The starting design is an antibody Fv modelled against a large polyvalent protein associated domain-containing protein from Eubacteriales, possibly just one domain of it. Every structure and binding outcome here comes from computation rather than measurement.

Target sequence: MMDFMKACDLARNIFVKRDYKDGLCEIFDSGDRWIFFGRIFEEGVVEYGNCPVTVDKETGQCEDFPISDIQNYDLYYESKPIKVPSEYVIKD

Starting design: VH: EVKLEESGGGLVQAGGSMKLSCVASGFIFSQHAINWVRQSPEKGLEWVAEIKGKAEGSATHYAESVKGRFSISRDDSRSTVYLQMNNLRAEDTGIYYCTRPKSEFSRDAKYWGQGTSVTVSS VL: DIVLTQSPASLAVSPGQRATISCRPSESLKDGEVNFLNWFQQKPGQPPKLLIYAGTKLKSGVPARFTGSGSGTDFSLNIHPMEEDDIAMYFCQQYLKGPPTFGGGTKLEIK

Predicted starting complex, target first:
């Protein structure tokens, strides 16, 4: 079983490598995987290009999770929100 | 669990003012957009106003029918959104809901409060 | 703003029969494989409750007699078989573009 805080680190590191803001915007529990959203939006810039990632709760496997895919959308939309731990909240 | 609870409705004379509140819990409030949606028997559900989260400068947007008369604001320390309604008209009568989308990456109305009733008498 | 034309405004259906409600957006709601359209049920004195999301996906806990169909600019909500518990107002909502907009509603009654 993958540790949740370690999964947060994995997702954060992926987002940093993508030049997203450092940290996590939202987290969802889809059952078998955690879904992580980062943020690329800057004030005055229209949101675009943001792709969530999943971390498998058992293996720790990380995958891109485009929600334009209906299978991913279904999983995302019914997923339960998890409060982002304070150390991963994007700084203002 | 995401929860939204509206208050502050009641009876008000046309031309009067009223301030609604929406108290939120179960999420990091400052990071989320909150919307007001109203409902009347004649017009159904109508989006009224939006206030963005802190990352988007708490930017505000209004339906044309309320622009200049209504003002949305937020107090992140109290996890509360306000709707100040001025120069009220009979057509503003309805049930006012605060709503939140599924995520900051969606524009749906997934989470709803129970609503607060506003009656504008002529 | 995207206008949602919902029809009929009112519909009376005998128990056991099929109710069909139409929602026609002024522009396509499809982006990728997803149609950004919700269906809500609203009973008196309650806030709207989500039935169908993404045009066709049944929300967990909603009875299978509710079916969403369609794509792009033409969507339908079907209720079969109709039950007395289904007496309510029904609304579609688009959430592809801001501001989110709603259909005018359909009042569903027992015939």
């Amino acid at each position: 079983m993958m540790d949740f805080m370690k999964a947060c680190d994995l997702a954060r590191n992926i987002f940093v490598k993508r030049d997203y803001k450092d940290g996590l915007c939202e987290i969802f529990d889809s059952g078998d995987r955690w879904i992580f959203f980062g943020r690329i939006f800057e004030e005055g810039v229209v949101e675009y290009g943001n792709c969530p990632v999943t971390v498998d709760k058992e293996t720790g496997q990380c995958e891109d999770f485009p929600i334009s895919d209906i299978q991913n959308y279904d999983l995302y939309y019914e997923s339960k929100p998890i409060k982002v731990p304070s150390e991963y909240v994007i700084k203002d | 669990e995401v929860k939204l609870e509206e208050s502050g409705g009641g009876l008000v004379q046309a031309g009067g003012s009223m301030k609604l509140s929406c108290v939120a819990s179960g999420f990091i409030f400052s990071q989320h957009a909150i919307n007001w949606v109203r409902q009347s028997p004649e017009k159904g559900l109508e989006w009224v106003a939006e206030i963005k989260g802190k990352a988007e400068g708490s930017a505000t947007h209004y339906a044309e029918s309320v622009k200049g008369r209504f003002s949305i604001s937020r107090d992140d320390s109290r996890s509360t959104v306000y709707l100040q309604m001025n120069n009220l008209r009979a057509e503003d009568t309805g049930i006012y809901y605060c709503t939140r989308p599924k995520s900051e990456f969606s524009r749906d109305a997934k989470y709803w409060g129970q609503g607060t009733s506003v009656t504008v008498s002529s | 703003d995207i206008v949602l034309t919902q029809s009929p405004a009112s519909l009376a259906v005998s128990p056991g029969q099929r109710a069909t409600i139409s929602c026609r957006p002024s522009e396509s709601l499809k982006d990728g494989e997803v149609n950004f359209l919700n269906w809500f049920q609203q009973k008196p004195g309650q806030p709207p409750k989500l039935l169908i999301y993404a045009g066709t996906k049944l929300k967990s806990g909603v009875p299978a007699r509710f079916t969403g169909s369609g794509s792009g600019t033409d969507f339908s909500l079907n209720i079969h078989p109709m039950e007395e518990d289904d007496i309510a107002m029904y609304f579609c909502q688009q959430y592809l573009k801001g501001p989110p907009t709603f259909g005018g509603g359909t009042k569903l009654e027992i015939k």

Numbering runs sequentially along each chain. Binder residues are marked heavy or light, and all others belong to the target.

The light chain lies along the target helix bearing Ile70, Tyr73, Asp74, Tyr77 and Glu78. The heavy CDR-H3 loop reaches from that helix to the strand residues Cys25, Glu26, Phe28 and Phe37. Each candidate is compared with the parent, the best design so far.

## Candidate 1

Would the binder bind better or worse after heavy S103R + light Y95D?

Result: Far worse, by prediction. In the parent, heavy Ser103 sits against Phe28 and Tyr76 and hydrogen-bonds to the latter, while light Tyr95 hydrogen-bonds to Tyr73. Arginine may crowd the first site, and aspartate may fall short at the second. No reliable pose emerges to test either idea.

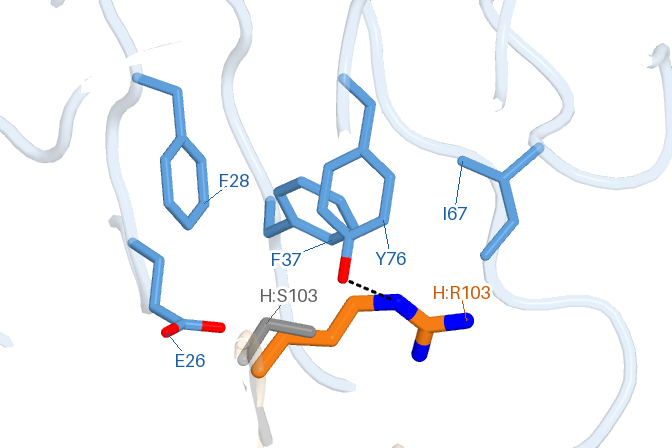
Heavy S103R near target Phe28, Phe37 and Tyr76, with the old side chain gray, the new one orange and target residues blue. Here and below, any dashes link polar atoms that lie close in one sampled model; a bond that most other predictions lack is treated as absent in the text.

## Candidate 2

Does heavy D108N + light N38P + light S60P impair binding?

Result: Yes, predicted binding is severely impaired. Heavy Asp108 and light Asn38 both hydrogen-bond to Tyr77 in the parent, and light Ser60 bonds to Glu78 through backbone and side chain. Proline has neither a polar side chain nor a backbone NH, and asparagine removes the aspartate's charge. These changes plausibly loosen the hold on the helix, though the candidate's placement is uncertain.

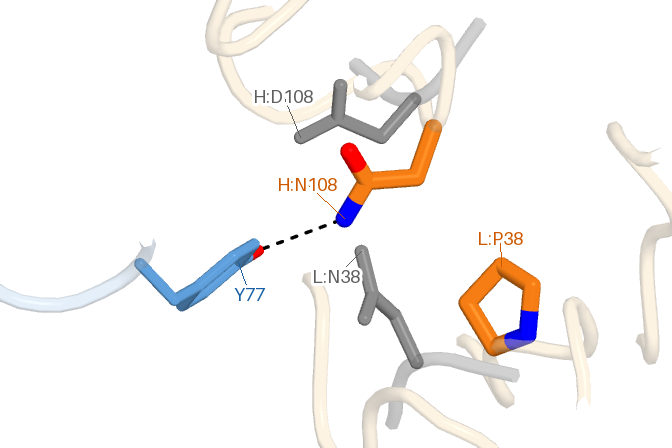
Heavy D108N and light N38P beside target Tyr77.

## Candidate 3

Does heavy S103R + light A54T compromise binding?

Result: Yes, modelled binding is badly compromised. Arginine again replaces the small serine beside Phe28 and Tyr76, and branched threonine replaces light Ala54, which rests on Tyr73. Both sites may lack room, but the complex cannot be modelled with confidence and neither edit is tested alone.

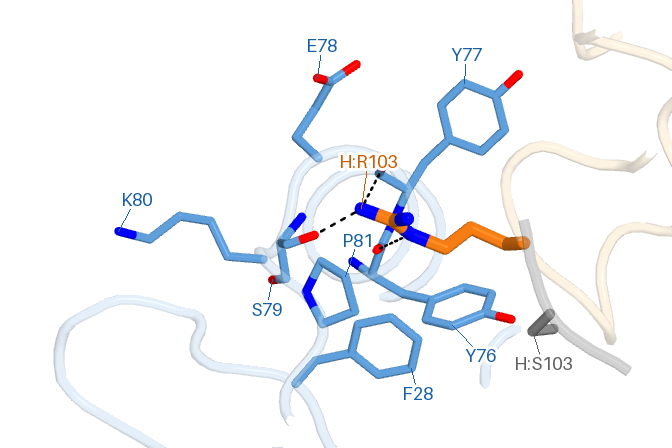
Heavy S103R near target Phe28, Tyr76 and Tyr77.

## Candidate 4

Does heavy A55D + light V34I + light F36Y make the association less stable?

Result: No, it is predicted to become more stable. Heavy Asp55 keeps alanine's contact with Arg39 and adds a salt bridge, despite the nearby negative Asp92. Light Ile34 covers Ser68, Ile70 and Tyr73 as valine did, perhaps more fully, while light Tyr36 still only grazes Tyr73. Heavy Ile28 gains Val84, although contacts with Asn50 and the Ser68 backbone are lost elsewhere. The three edits share the credit and form the new parent.

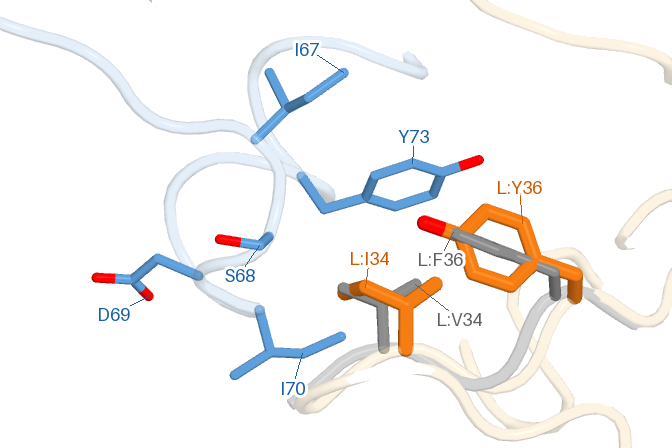
Light V34I and F36Y beside target Ser68, Ile70 and Tyr73.

## Candidate 5

Would binding be better or worse after heavy H32V + heavy S106T + light K59R?

Result: Worse, apparently, in the model. Heavy His32 packs against Glu26, which the shorter, nonpolar valine hardly reaches. Heavy Thr106 gains packing on Tyr76, and light residue 59 remains marginal to Glu78. Heavy Glu104 gains a salt bridge to Arg39 but trades its packing on Glu26 for an unfavorable charge pairing with it. A poorer fit around Glu26 may explain the decline.

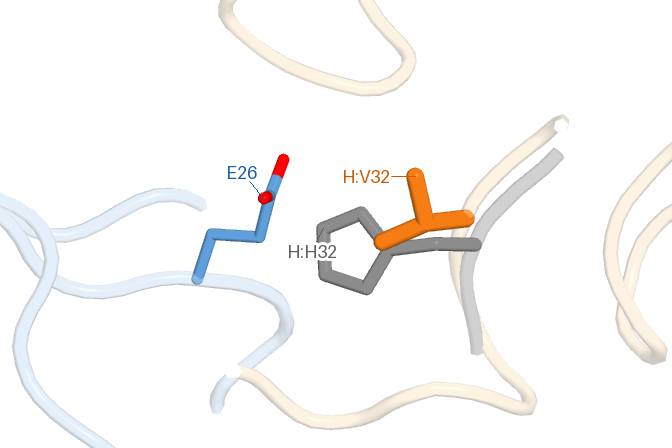
Heavy H32V next to target Glu26.

## Candidate 6

Does heavy D55W + heavy S103L + light K59R impair binding?

Result: Yes, the model shows heavy impairment. Heavy Trp55 packs on Arg39 and Ile90 but gives up the salt bridge. Heavy Leu103 adds contact with Phe37 but cannot hydrogen-bond to Tyr76, and its neighbor, heavy Glu104, loses its hold on Glu26. Light Arg59 remains peripheral. The added hydrophobic contact seems not to repay the lost polar bonds.

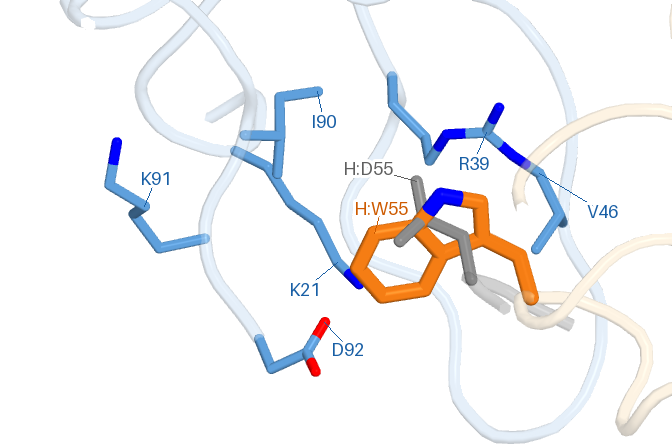
Heavy D55W near target Arg39, Ile90 and Asp92.

## Candidate 7

Is binding compromised by heavy D108G + heavy Y111Q?

Result: Yes, severely, according to the prediction. Glycine removes heavy Asp108's hydrogen bond and packing with Tyr77, and glutamine loses heavy Tyr111's faint touch on Pro81. Elsewhere, heavy His32 leaves Glu26, and heavy Glu56 takes over the Arg39 salt bridge from heavy Asp55. Losing Tyr77 is the likelier cause, though the loop's shape may also suffer.

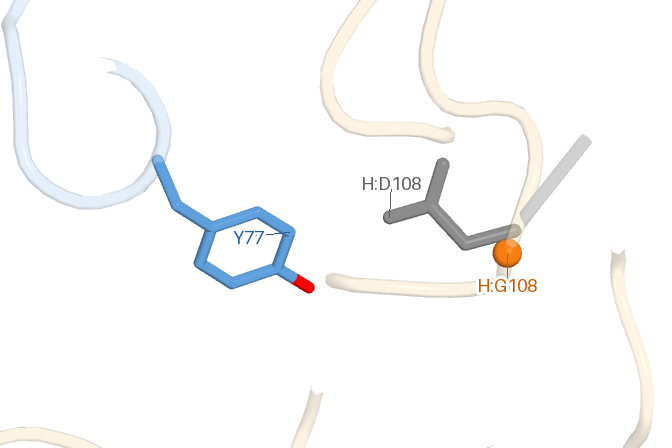
Heavy D108G beside target Tyr77.

## Candidate 8

Does light Y53R + light K57E make the association less stable?

Result: Yes, its computed stability falls sharply. In the parent, light Tyr53 spans Tyr73, Asp74, Tyr77 and Glu78, and light Lys57 forms a salt bridge with Asp74. The edits remove a broad aromatic face and put a negative charge where it would probably repel Asp74. This reasoning rests on the parent, since the candidate finds no dependable pose.

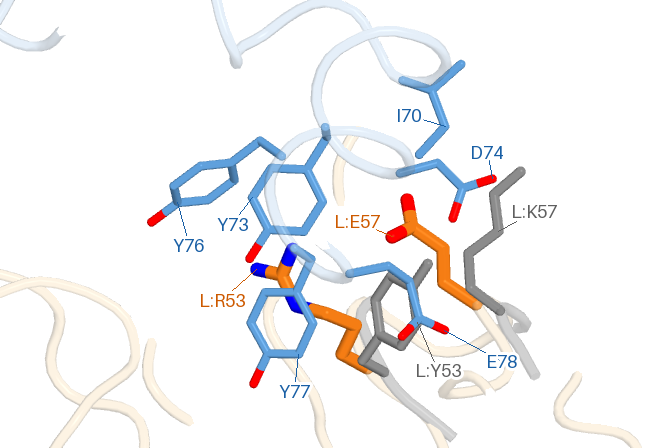
Light Y53R and K57E, laid onto the parent's pose, near target Tyr73, Asp74, Tyr77 and Glu78.

## Candidate 9

Would the binder bind better or worse after heavy E104N + light Y53T?

Result: Much worse, the model suggests. Heavy Asn104 keeps the backbone hydrogen bond to Glu26 but not the packing. Light Thr53 touches Tyr77 and hydrogen-bonds to Tyr73, yet no longer reaches Asp74 or Glu78. Tyr77 also loses its bond to light Asn38 and its packing with heavy Asp108, so the tyrosine ring may support the surrounding contacts as well.

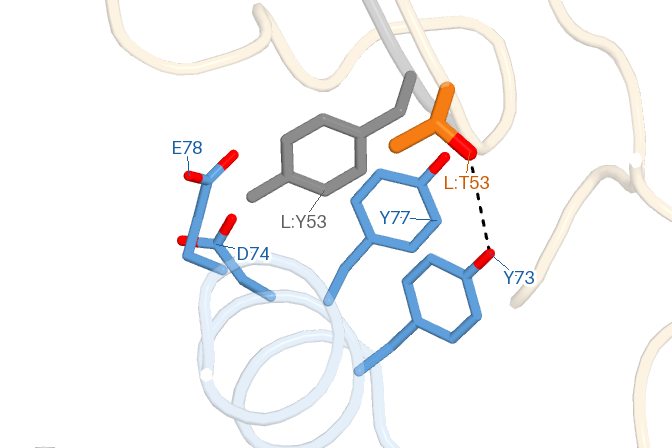
Light Y53T facing target Tyr73, Asp74, Tyr77 and Glu78.

## Candidate 10

Does light I34E + light A54L impair binding?

Result: Yes, a large loss is predicted. Glutamate brings charge to the largely nonpolar patch at Ile70 and Tyr73 that light Ile34 covers. Leucine adds bulk where light Ala54 meets Tyr73. Either could disrupt the fit, but no trustworthy pose shows how.

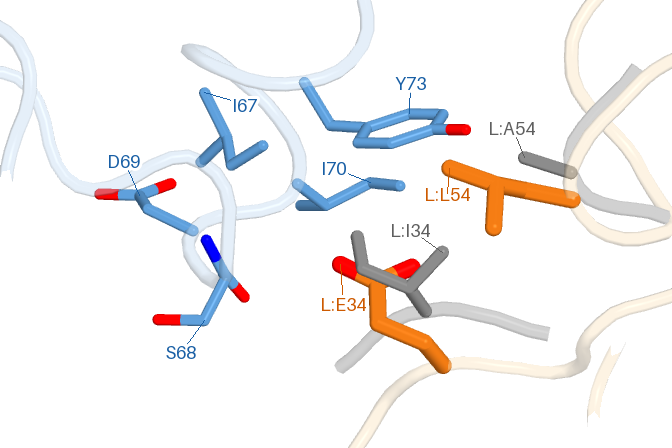
Light I34E and A54L, laid onto the parent's pose, near target Ser68, Ile70 and Tyr73.

## Candidate 11

Does heavy Q31F + light K59Y compromise binding?

Result: No, predicted binding stays about the same. Both original residues only brush the target. Heavy Phe31 now packs on Val89 and Ile90, and light Tyr59 on Glu78, while heavy Ile28 loses Lys83. These rim positions seem to accept aromatic rings without a net gain, and the parent stays.

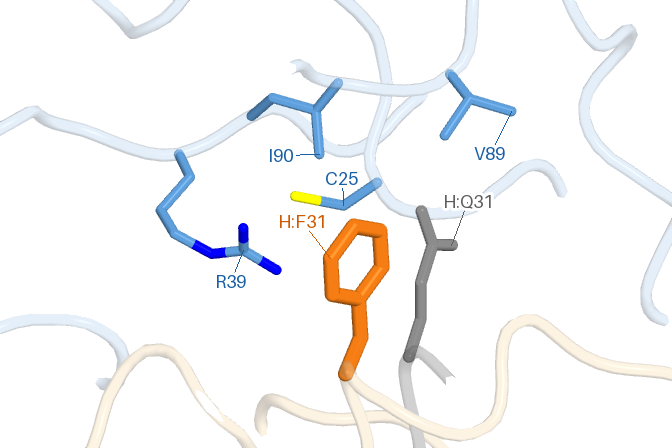
Heavy Q31F near target Cys25, Val89 and Ile90.

## Candidate 12

Does heavy F105R + light E33V make the association less stable?

Result: Yes, much less stable in the prediction. Heavy Phe105 lies against Cys25, Phe37 and Glu47. Arginine keeps the last two, reaches Asn50 and bonds to the Glu47 backbone, but loses Cys25 and brings positive charge near Arg39. Light Val33 still packs on Ile70 and removes a like charge near Asp69, but forfeits the hydrogen bond to Ile70's backbone. Either trade could be costly.

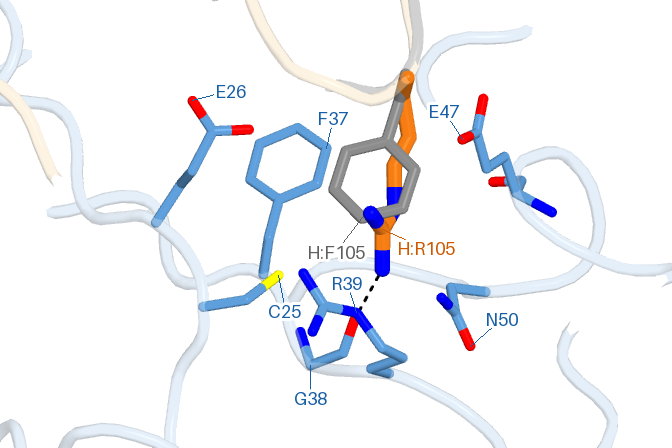
Heavy F105R among target Cys25, Phe37, Arg39 and Glu47.

## Candidate 13

Would binding be better or worse after heavy D108W + light I34H + light S60N?

Result: Far worse, as computed. Bulky tryptophan replaces the aspartate bonded to Tyr77, polar histidine replaces the isoleucine on Ile70 and Tyr73, and asparagine enlarges the serine bonded to Glu78. All three could disturb the helix contacts, but the pose is too uncertain to single one out.

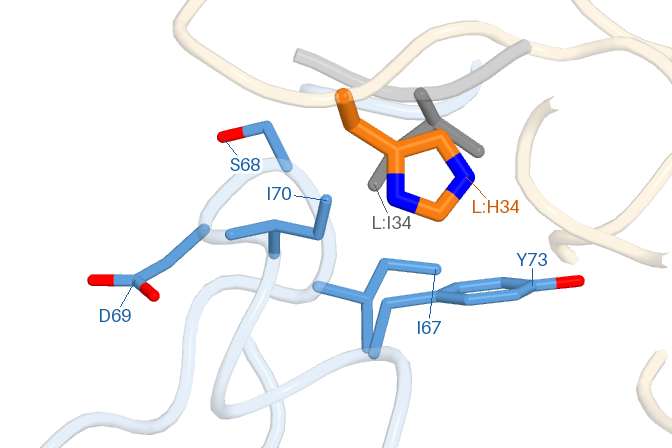
Light I34H near target Ser68, Ile70 and Tyr73.

## Candidate 14

Does light K57R + light P100V impair binding?

Result: No, it improves predicted binding. Like lysine, light Arg57 packs on Ile70 and forms a salt bridge with Asp74, although it no longer packs on Asp74. Its guanidinium group may suit the carboxylate better. Light residue 100 has no lasting target contact before or after, so any effect there is probably indirect. The contacts do not clearly explain the gain, and both edits enter the parent.

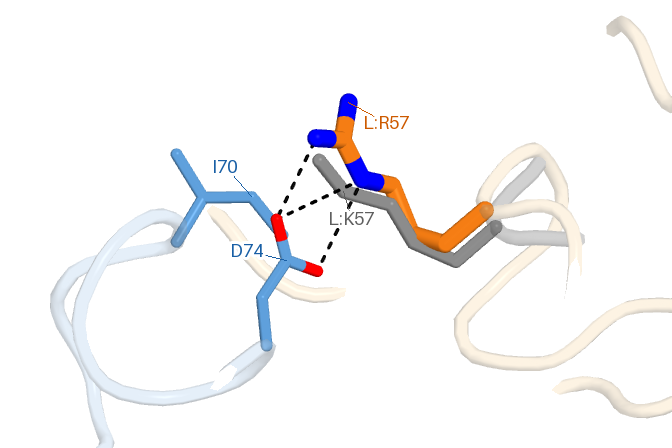
Light K57R beside target Ile70 and Asp74.

## Candidate 15

Does heavy I28Q + light G32D compromise binding?

Result: It doesn't; the prediction is that it strengthens it. Heavy Gln28 keeps Lys83 but loses Val84, and a polar side chain may suit this spot beside a lysine. Light Asp32 packs on Ser68, where glycine had no stable contact. Heavy Asp55's salt bridge to Arg39 disappears, so that bond seems dispensable. Both edits are kept.

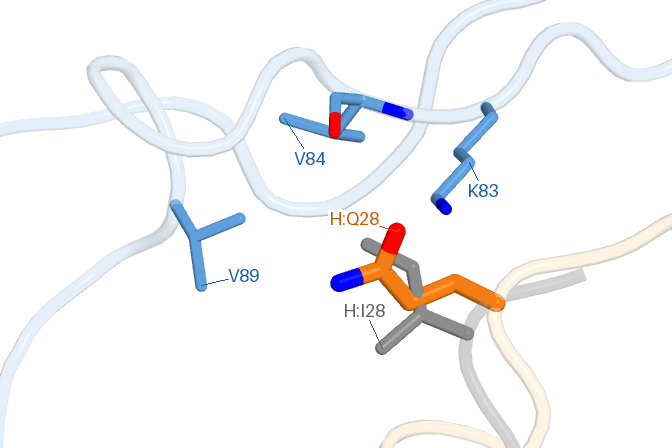
Heavy I28Q near target Lys83 and Val84.

## What the predictions favor

Candidate 15 is the best design overall, with a confidently modelled interface and far better predicted binding than the start. It carries heavy I28Q + A55D and light G32D + V34I + F36Y + K57R + P100V.

Final design: VH: EVKLEESGGGLVQAGGSMKLSCVASGFQFSQHAINWVRQSPEKGLEWVAEIKGKDEGSATHYAESVKGRFSISRDDSRSTVYLQMNNLRAEDTGIYYCTRPKSEFSRDAKYWGQGTSVTVSS VL: DIVLTQSPASLAVSPGQRATISCRPSESLKDDEINYLNWFQQKPGQPPKLLIYAGTRLKSGVPARFTGSGSGTDFSLNIHPMEEDDIAMYFCQQYLKGPVTFGGGTKLEIK

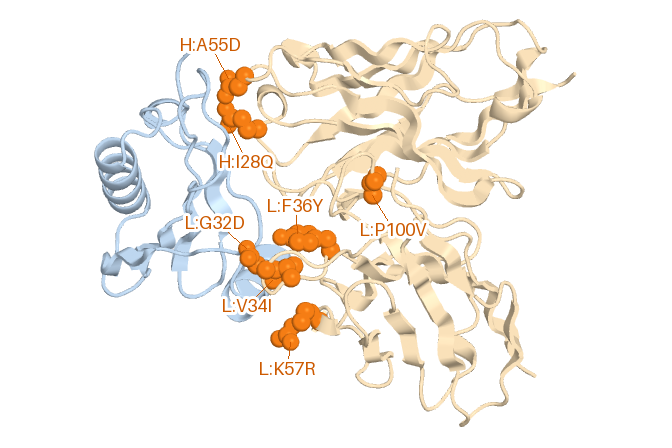
The whole final complex, with the target pale blue, the binder pale orange and side chains that differ from the start as orange spheres.

Because edits always come in groups, preferences at single positions are inferences. The predictions favor a close hold on the helix around Tyr77, with hydrogen bonds from heavy Lys102, Asp108 and Lys110 and light Asn38, and the ring of light Tyr53 alongside. Tyr73 suits a small light Ala54, an aliphatic light Ile34 and a hydrogen bond from light Tyr95. Asp74 suits a positive charge at light 57, and Glu78 the small, polar light Ser60.

On the strand side, the predictions favor a small hydroxyl at heavy 103 beside Phe28 and Tyr76, an aromatic heavy Phe105 on Cys25 and Phe37, and heavy His32 and Glu104 against Glu26.

Gains come with conservative swaps and polar edits at the rim, while extra aromatic contact there brings no clear benefit. The models advise against enlarging heavy Ser103 or light Ala54, replacing heavy Asp108 or light Tyr53, putting proline at hydrogen-bonding sites, and placing charge on nonpolar patches or beside a like charge in the core.